# Nanobody variants against a Gemella Asp23/Gls24 family protein

A histidine at the start of a helix was the most distinctive residue of the site on the target, an Asp23/Gls24 family envelope stress response protein from Gemella. Beside it lay a largely hydrophobic surface, bordered by loops carrying glutamates. All structures and binding outcomes here were computed, not measured.

Target sequence: MENKKLGTVEINPHALTVIANIATTEVEGVSKLLGKKIYSKGVDLEFSGEELIIDVYCNLKSGFSVTKVARKIQENVKNSIFNMTEINTKSVNVNILGIDF

Starting nanobody sequence: EVQLLESGGGEVQPGGSLRLSCAASGFTGKILLSSWYRQAPGKQREWVSVIARNGGILYAESVKGRFTISRDNAKNTLYLQMSSLRAEDTAVYYCAKLVGLGGDYYEYWGQGTLVTVKP

The predicted pose of the binder on its target:
Amino acid sequence: MENKKLGTVEINPHALTVIANIATTEVEGVSKLLGKKIYSKGVDLEFSGEELIIDVYCNLKSGFSVTKVARKIQENVKNSIFNMTEINTKSVNVNILGIDF
Amino acid sequence: EVQLLESGGGEVQPGGSLRLSCAASGFTGKILLSSWYRQAPGKQREWVSVIARNGGILYAESVKGRFTISRDNAKNTLYLQMSSLRAEDTAVYYCAKLVGLGGDYYEYWGQGTLVTVKP
């Protein structure tokens, strides 16, 4: 059981990573989120004060424009976080590690 | 002092139902997300469901159609109605809340309640 400390802390809340994960995989052309590092499911979040920064790591399906899919991921993640929580995301960094055929 | 207390766990047979509750107390600030997670023995904790302040709901694919998240804001209580339970649903279930207060964000966790599905 884990409790996050009160106060100003740069913490990666689990619920926000879930929203970002789903928002990424919803985008047409996304094959899968990569892969866990032991403690992440292809999404890393960081708060720097009030600024939320999200990194996603994924493979795309073949036949899709990398640039267009990456832009749609950025849009959908930012919008999904805002619509559910009213938190503004400063940046969504999309890291495309490969293409799945 | 902020506390989340899960209850409603127990033993059920496959196909059975349980309703979990998570009573919240001591919160100040705005509760943005209320979530259920679970952790089976020897496995990593996994997300089950979330309900947002605005009423938006998401489910893990493995529980869609079988579990229903809900809340009663007047009682400060989050619920998870579980139906058609299977052996793989055996786990300690945790509630968690993301809270915004004074420009900061906090994630709180309960202690967990055990659900065992056995014949």

Residues are numbered sequentially along each chain, not by an antibody scheme. In the starting model, binder Tyr37, Glu107 and Trp109 surrounded that histidine, target His14, while CDR1 and CDR2 covered the stretch around target Met84. Each candidate was built on and compared with the template, meaning the best design up to that point.

1. Mutating binder Gly103 to Lys and Glu107 to Gln, both in CDR3, lowered predicted affinity. Gly103 had only grazed target Glu50, whereas Glu107 had rested against target Pro13 and His14 and hydrogen-bonded to the backbone of His14 and Ala15. The candidate could not be placed reliably, so its contacts were unknown. A negative charge suits the exposed backbone NH groups at the start of a helix, and neutral glutamine may have served less well, but the mutations were not separated here.

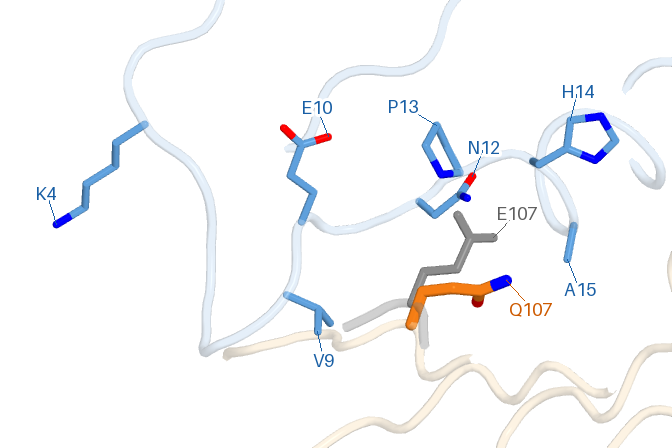
Binder Glu107 to Gln near target Pro13, His14 and Ala15, with the old side chain gray, the new one orange and target residues blue. Dashes in these pictures mark polar contacts in a single prediction; only those that persist from model to model count as bonds in the text.

2. With Ala52 to Ile and Asn54 to Phe in CDR2, the binder came out far behind in the prediction. Ala52 had sat against target Met84, and Asn54 had hydrogen-bonded to the backbone of target Asn83. No dependable pose emerged. Both replacements were bulkier and the phenylalanine ring could not make that bond, so either might have been responsible.

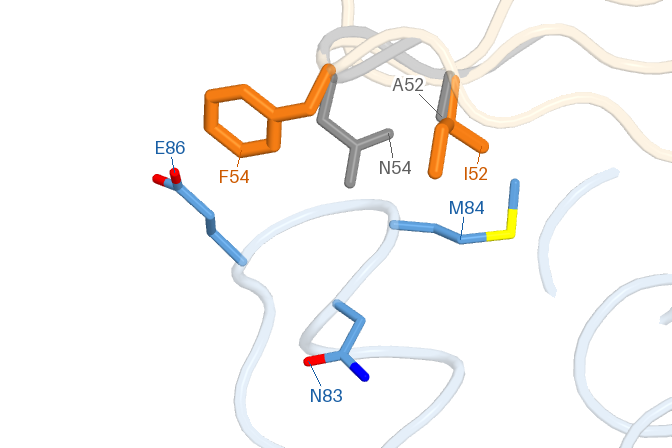
Binder Ala52 to Ile and Asn54 to Phe, overlaid on the template's pose, with target Asn83, Met84 and Glu86.

3. Binder Asp104 to Glu left predicted affinity about the same and was not kept. Neither side chain at this CDR3 position made a consistent contact with the target, which probably explained why a longer acid mattered little.

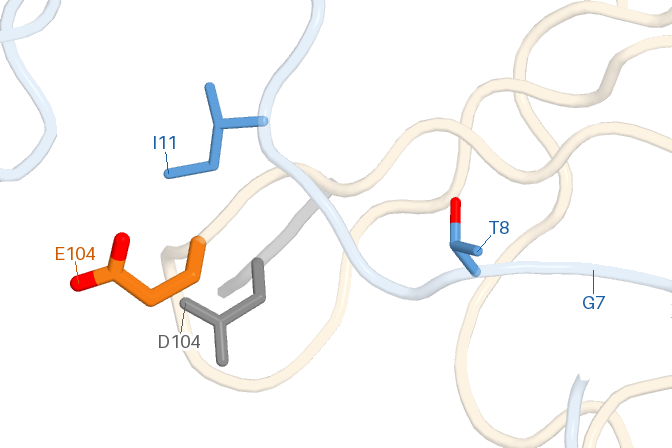
Binder Asp104 to Glu, shown with target Gly7, Thr8 and Ile11.

4. Changing binder Lys30 to Arg in CDR1 produced a tie in the prediction, and the template was retained. Lysine had only brushed target Glu86, while arginine formed a salt bridge with it. The pose also shifted, and binder Trp109 met target Met1. These added contacts brought no evident benefit, perhaps because surface charges give up favorable contacts with water when they pair.

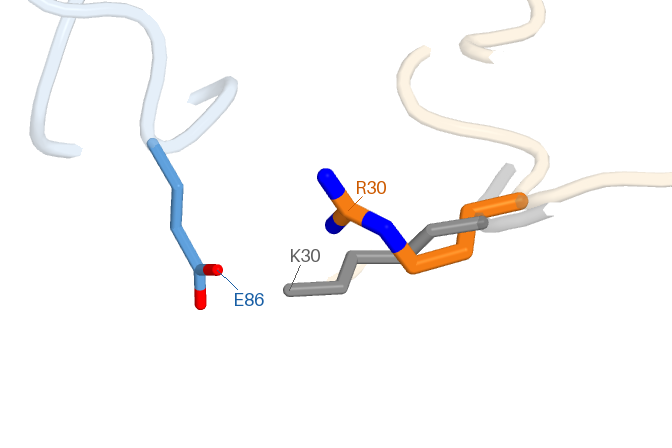
Binder Lys30 to Arg beside target Glu86.

5. Binder Lys30 to His together with Glu107 to Trp gave a large predicted loss. The model found no trustworthy arrangement of the complex. Lys30 had made little contact, so the likelier cause was the large indole ring replacing a carboxylate that bonded to the backbone of target His14 and Ala15, although the pair did not isolate it.

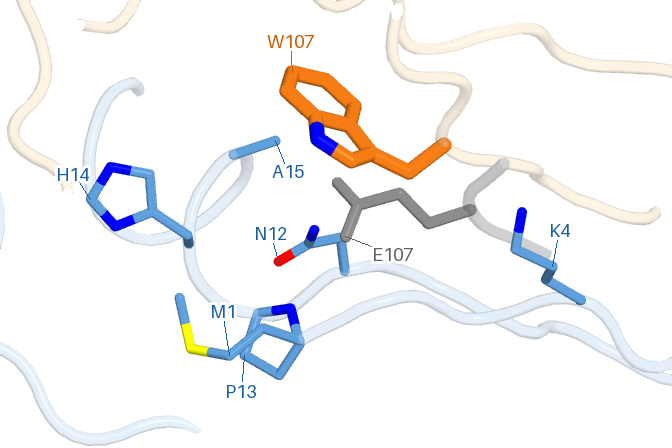
Binder Glu107 to Trp, with target Asn12, Pro13, His14 and Ala15.

6. Binder Gly103 to Lys, on its own, came out ahead in the prediction and became the template. Where glycine had scarcely reached target Glu50, lysine lay against it. The extra surface and the opposite charge plausibly helped, though no salt bridge was seen. This result also pointed to Glu107 to Gln as the source of the loss in candidate 1.

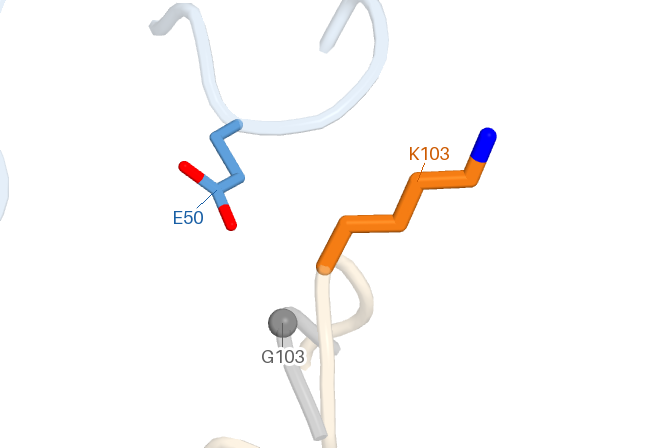
Binder Gly103 to Lys beside target Glu50.

7. When binder Ala52 to Thr was combined with Lys103 to Ile, predicted affinity was much lower. The old residues had contacted target Met84 and Glu50 respectively, and the new ones could not be located with confidence. Isoleucine removed a positive charge beside an acid, and branched, polar threonine may have fitted poorly against the methionine. Their separate shares were unknown.

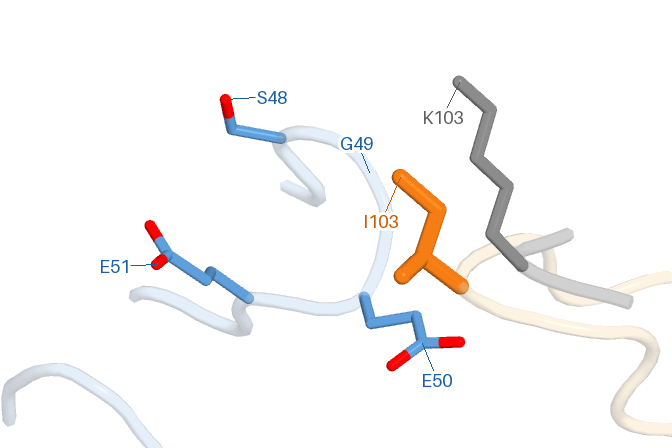
Binder Lys103 to Ile, overlaid on the template's pose, with target Ser48, Gly49, Glu50 and Glu51.

8. Binder Tyr106 to Arg in CDR3 brought a predicted gain and was carried forward with Lys103. Tyrosine had leaned on target Lys5, whereas arginine lay against target Val9 in a shifted pose. Binder Glu107 gained a backbone-to-backbone hydrogen bond with target Glu10, binder Tyr108 reached Val9, and binder Trp109 reached Glu10. Since the arginine made no salt bridge, the benefit seemed to come from a closer fit along this target loop.

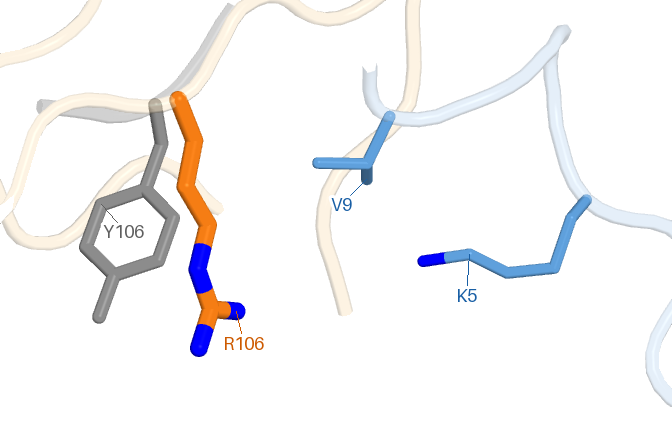
Binder Tyr106 to Arg, with target Lys5 and Val9.

9. Mutating binder Asn54 to Gln put the candidate behind in the prediction. The longer amide hydrogen-bonded to target Glu86 instead of the backbone of target Asn83. Binder Leu58 also lost contact with target Ile22, as did binder Gln111 with target Leu6. The shorter reach of asparagine apparently suited this spot better.

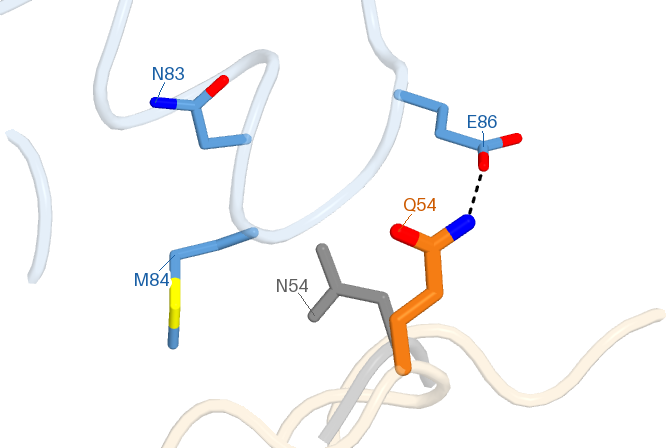
Binder Asn54 to Gln near target Asn83, Met84 and Glu86.

10. With binder Gly56 to Lys in CDR2 and Gly100 to Lys in CDR3, predicted affinity was higher, and both mutations entered the template. Lys56 settled against target Met84, which glycine had only skimmed. Lys100 formed a salt bridge with target Glu50 from a position that had lacked any lasting contact. Either could have outweighed the loss of contact between binder Leu58 and target Ile22, and neither could be credited alone.

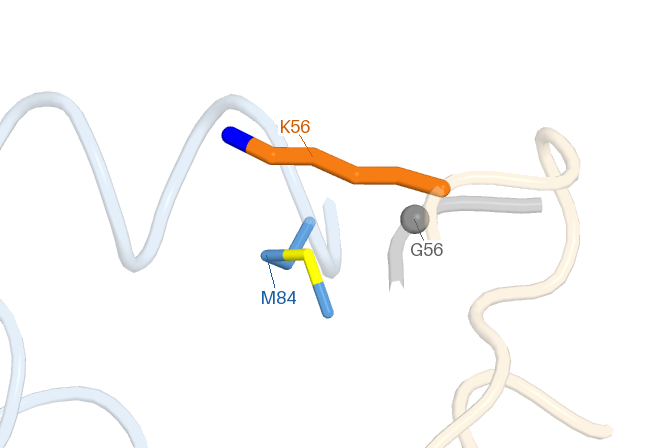
Binder Gly56 to Lys beside target Met84.

11. Binder Tyr105 to Phe in CDR3 came out level in the prediction, so tyrosine stayed. Both rings contacted target Phe47, Glu50 and Ile87. This suggested that the aromatic ring did the work and the hydroxyl added little.

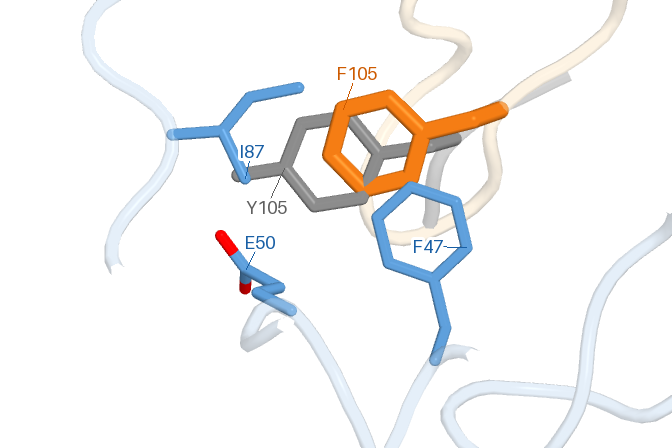
Binder Tyr105 to Phe, with target Phe47, Glu50 and Ile87.

12. The single binder mutation Glu107 to His caused a large predicted loss. Glutamate had fitted against target Glu10, Pro13 and His14, with hydrogen bonds to the His14 side chain and to the backbone of Glu10, His14 and Ala15. Histidine kept only a glancing contact with Pro13. Binder Arg106, Trp109 and Gln111 also parted from target Val9, His14 and Leu6 respectively, although binder Leu58 regained target Ile22. The carboxylate appeared both to cap the helix and to hold the neighboring binder residues in place.

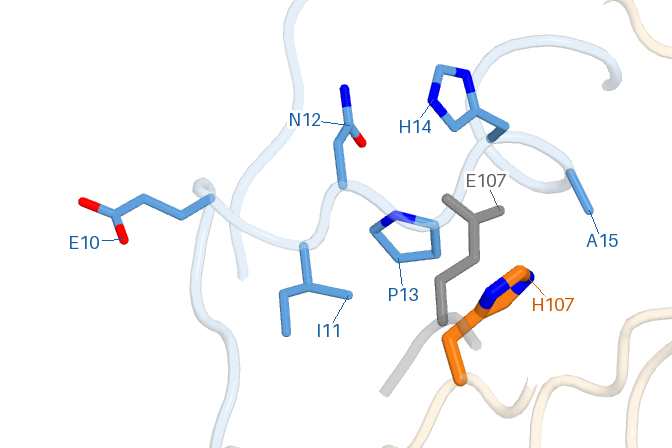
Binder Glu107 to His, with target Glu10, Pro13, His14 and Ala15.

13. Binder Arg106 to Tyr paired with Glu107 to Lys fell far behind in the prediction. The complex had no reliable pose in which to trace the former contacts with target Val9 and the helix start. The first mutation undid an earlier predicted gain, and the second put a positive charge where backbone NH groups favor a negative one, so both may have contributed.

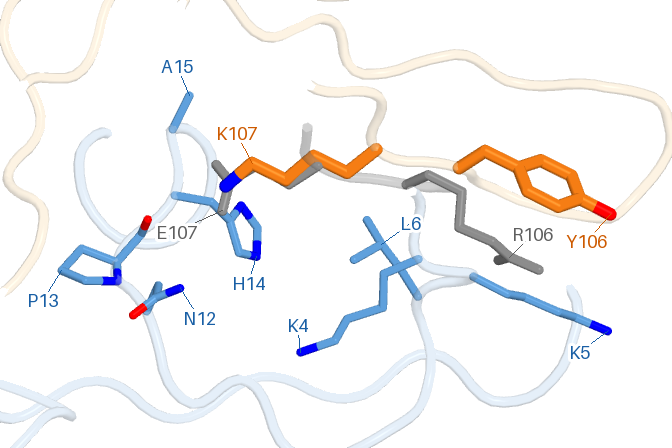
Binder Arg106 to Tyr and Glu107 to Lys, with target Lys5, Pro13, His14 and Ala15.

14. For binder Tyr105 to Leu with Glu107 to Met, predicted affinity was far lower. In a shifted pose, leucine kept target Phe47 and Ile87 but lost Glu50, and methionine touched target Ala15 without any of glutamate's hydrogen bonds. Binder Tyr37 lost its bond to the Ala15 backbone, binder Lys100 its salt bridge, and binder Trp109 its contact with target Glu10, while binder Leu58 regained target Ile22. The missing carboxylate was the likelier cause, given candidate 12, but a cost from leucine could not be excluded.

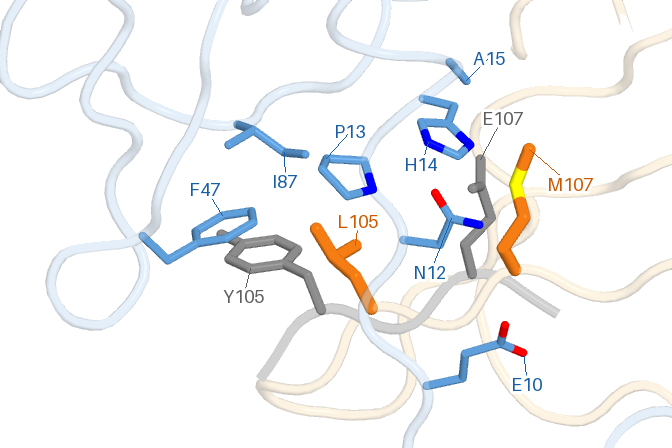
Binder Tyr105 to Leu and Glu107 to Met, with target His14, Ala15, Phe47 and Ile87.

15. Binder Leu32 to Val in CDR1 made no appreciable difference to predicted affinity and was not adopted. Leucine had contacted target Ile87, and valine contacted target Thr85 instead. Binder Leu33 lost touch with target Met84, and binder Tyr105 with target Glu50. This patch seemed able to accept either aliphatic side chain.

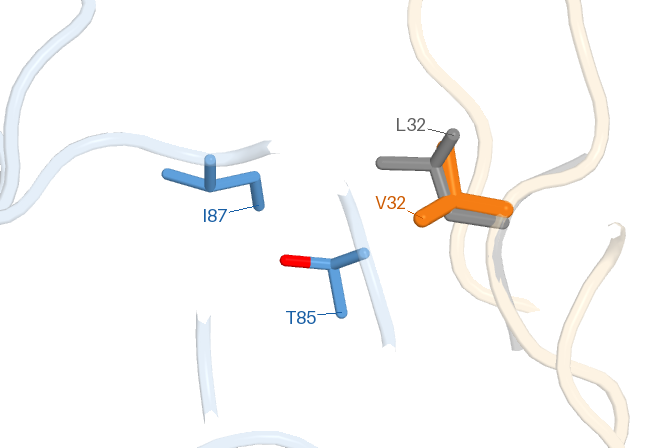
Binder Leu32 to Val near target Thr85 and Ile87.

16. Binder Ala52 to Ile, this time alone, gave a large predicted loss. Alanine's methyl group had fitted against target Met84, and with isoleucine the binder could no longer be positioned with any certainty. A shortage of room for a branched side chain was the simplest explanation, and it also fitted candidates 2 and 7.

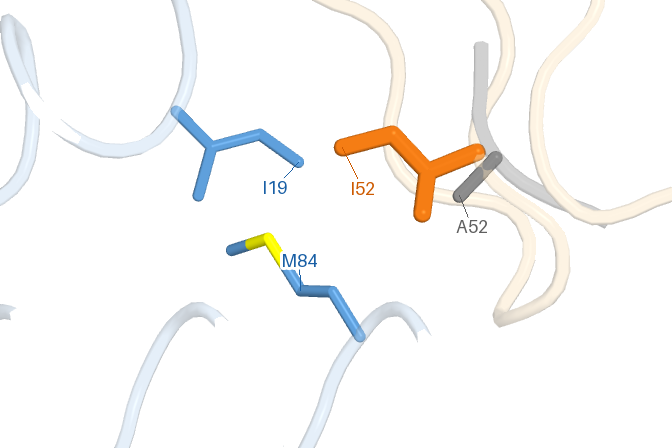
Binder Ala52 to Ile, with target Ile19 and Met84.

17. Binder Ser35 to Trp in CDR1, combined with Lys56 to Ser, came out behind in the prediction. Tryptophan pressed against target Ala15, which Ser35 had hardly reached, and Ser56 still contacted target Met84. The pose moved, bringing binder Val50 onto Ala15 and binder Leu58 onto target Ile22. However, binder Leu33 left Met84, and binder Tyr37 lost both its contact with target His14 and its bond to the Ala15 backbone. The bulky ring may have displaced Tyr37, though the effect of losing Lys56 was not separated.

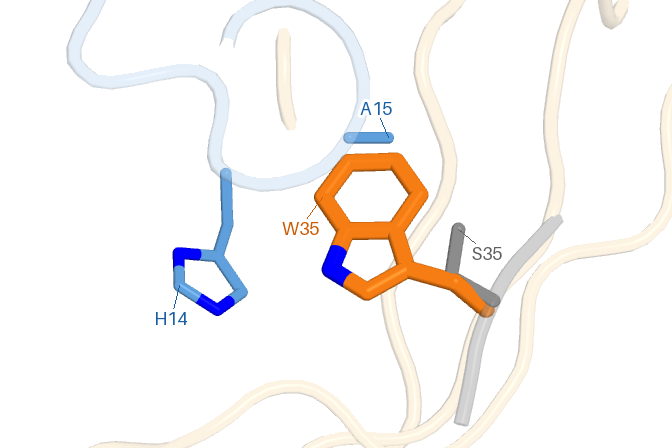
Binder Ser35 to Trp beside target His14 and Ala15.

The best design overall was candidate 10, which carried Gly56 to Lys, Gly100 to Lys, Gly103 to Lys and Tyr106 to Arg. Its predicted affinity was far higher than that of the starting nanobody, and its interface was modelled with confidence.

Final sequence: EVQLLESGGGEVQPGGSLRLSCAASGFTGKILLSSWYRQAPGKQREWVSVIARNGKILYAESVKGRFTISRDNAKNTLYLQMSSLRAEDTAVYYCAKLVKLGKDYREYWGQGTLVTVKP

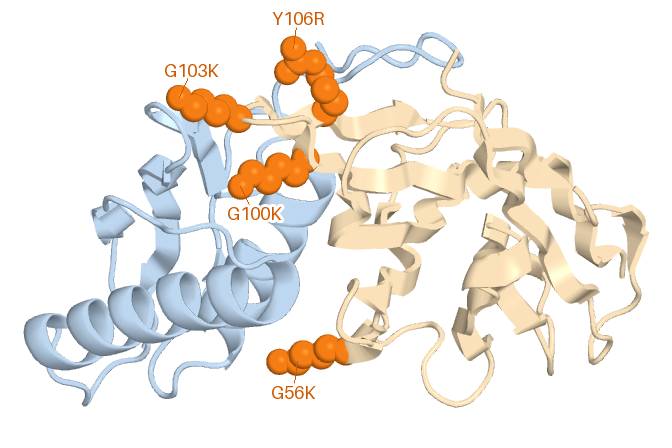
The whole final complex, with the target pale blue, the binder pale orange and the side chains that differ from the start as orange spheres.

The predictions favored, above all, glutamate at binder position 107, bonded to the helix start at target His14 and Ala15 and flanked by framework Tyr37 and Trp109. In CDR2 they favored a small alanine at 52 against target Met84, and asparagine over glutamine at 54. Binder Leu33, Trp47 and Leu98 covered the hydrophobic surface along the target helix but were never varied. Tyrosine or phenylalanine served at binder position 105, and leucine or valine at 32.

Around this core, the predictions favored binder Arg106 along the target's Val9 loop, Lys103 beside target Glu50, and the pair of Lys56 and Lys100, facing target Met84 and Glu50. They argued against replacing binder Glu107, putting a branched side chain at 52 and, less certainly, adding bulk at 35.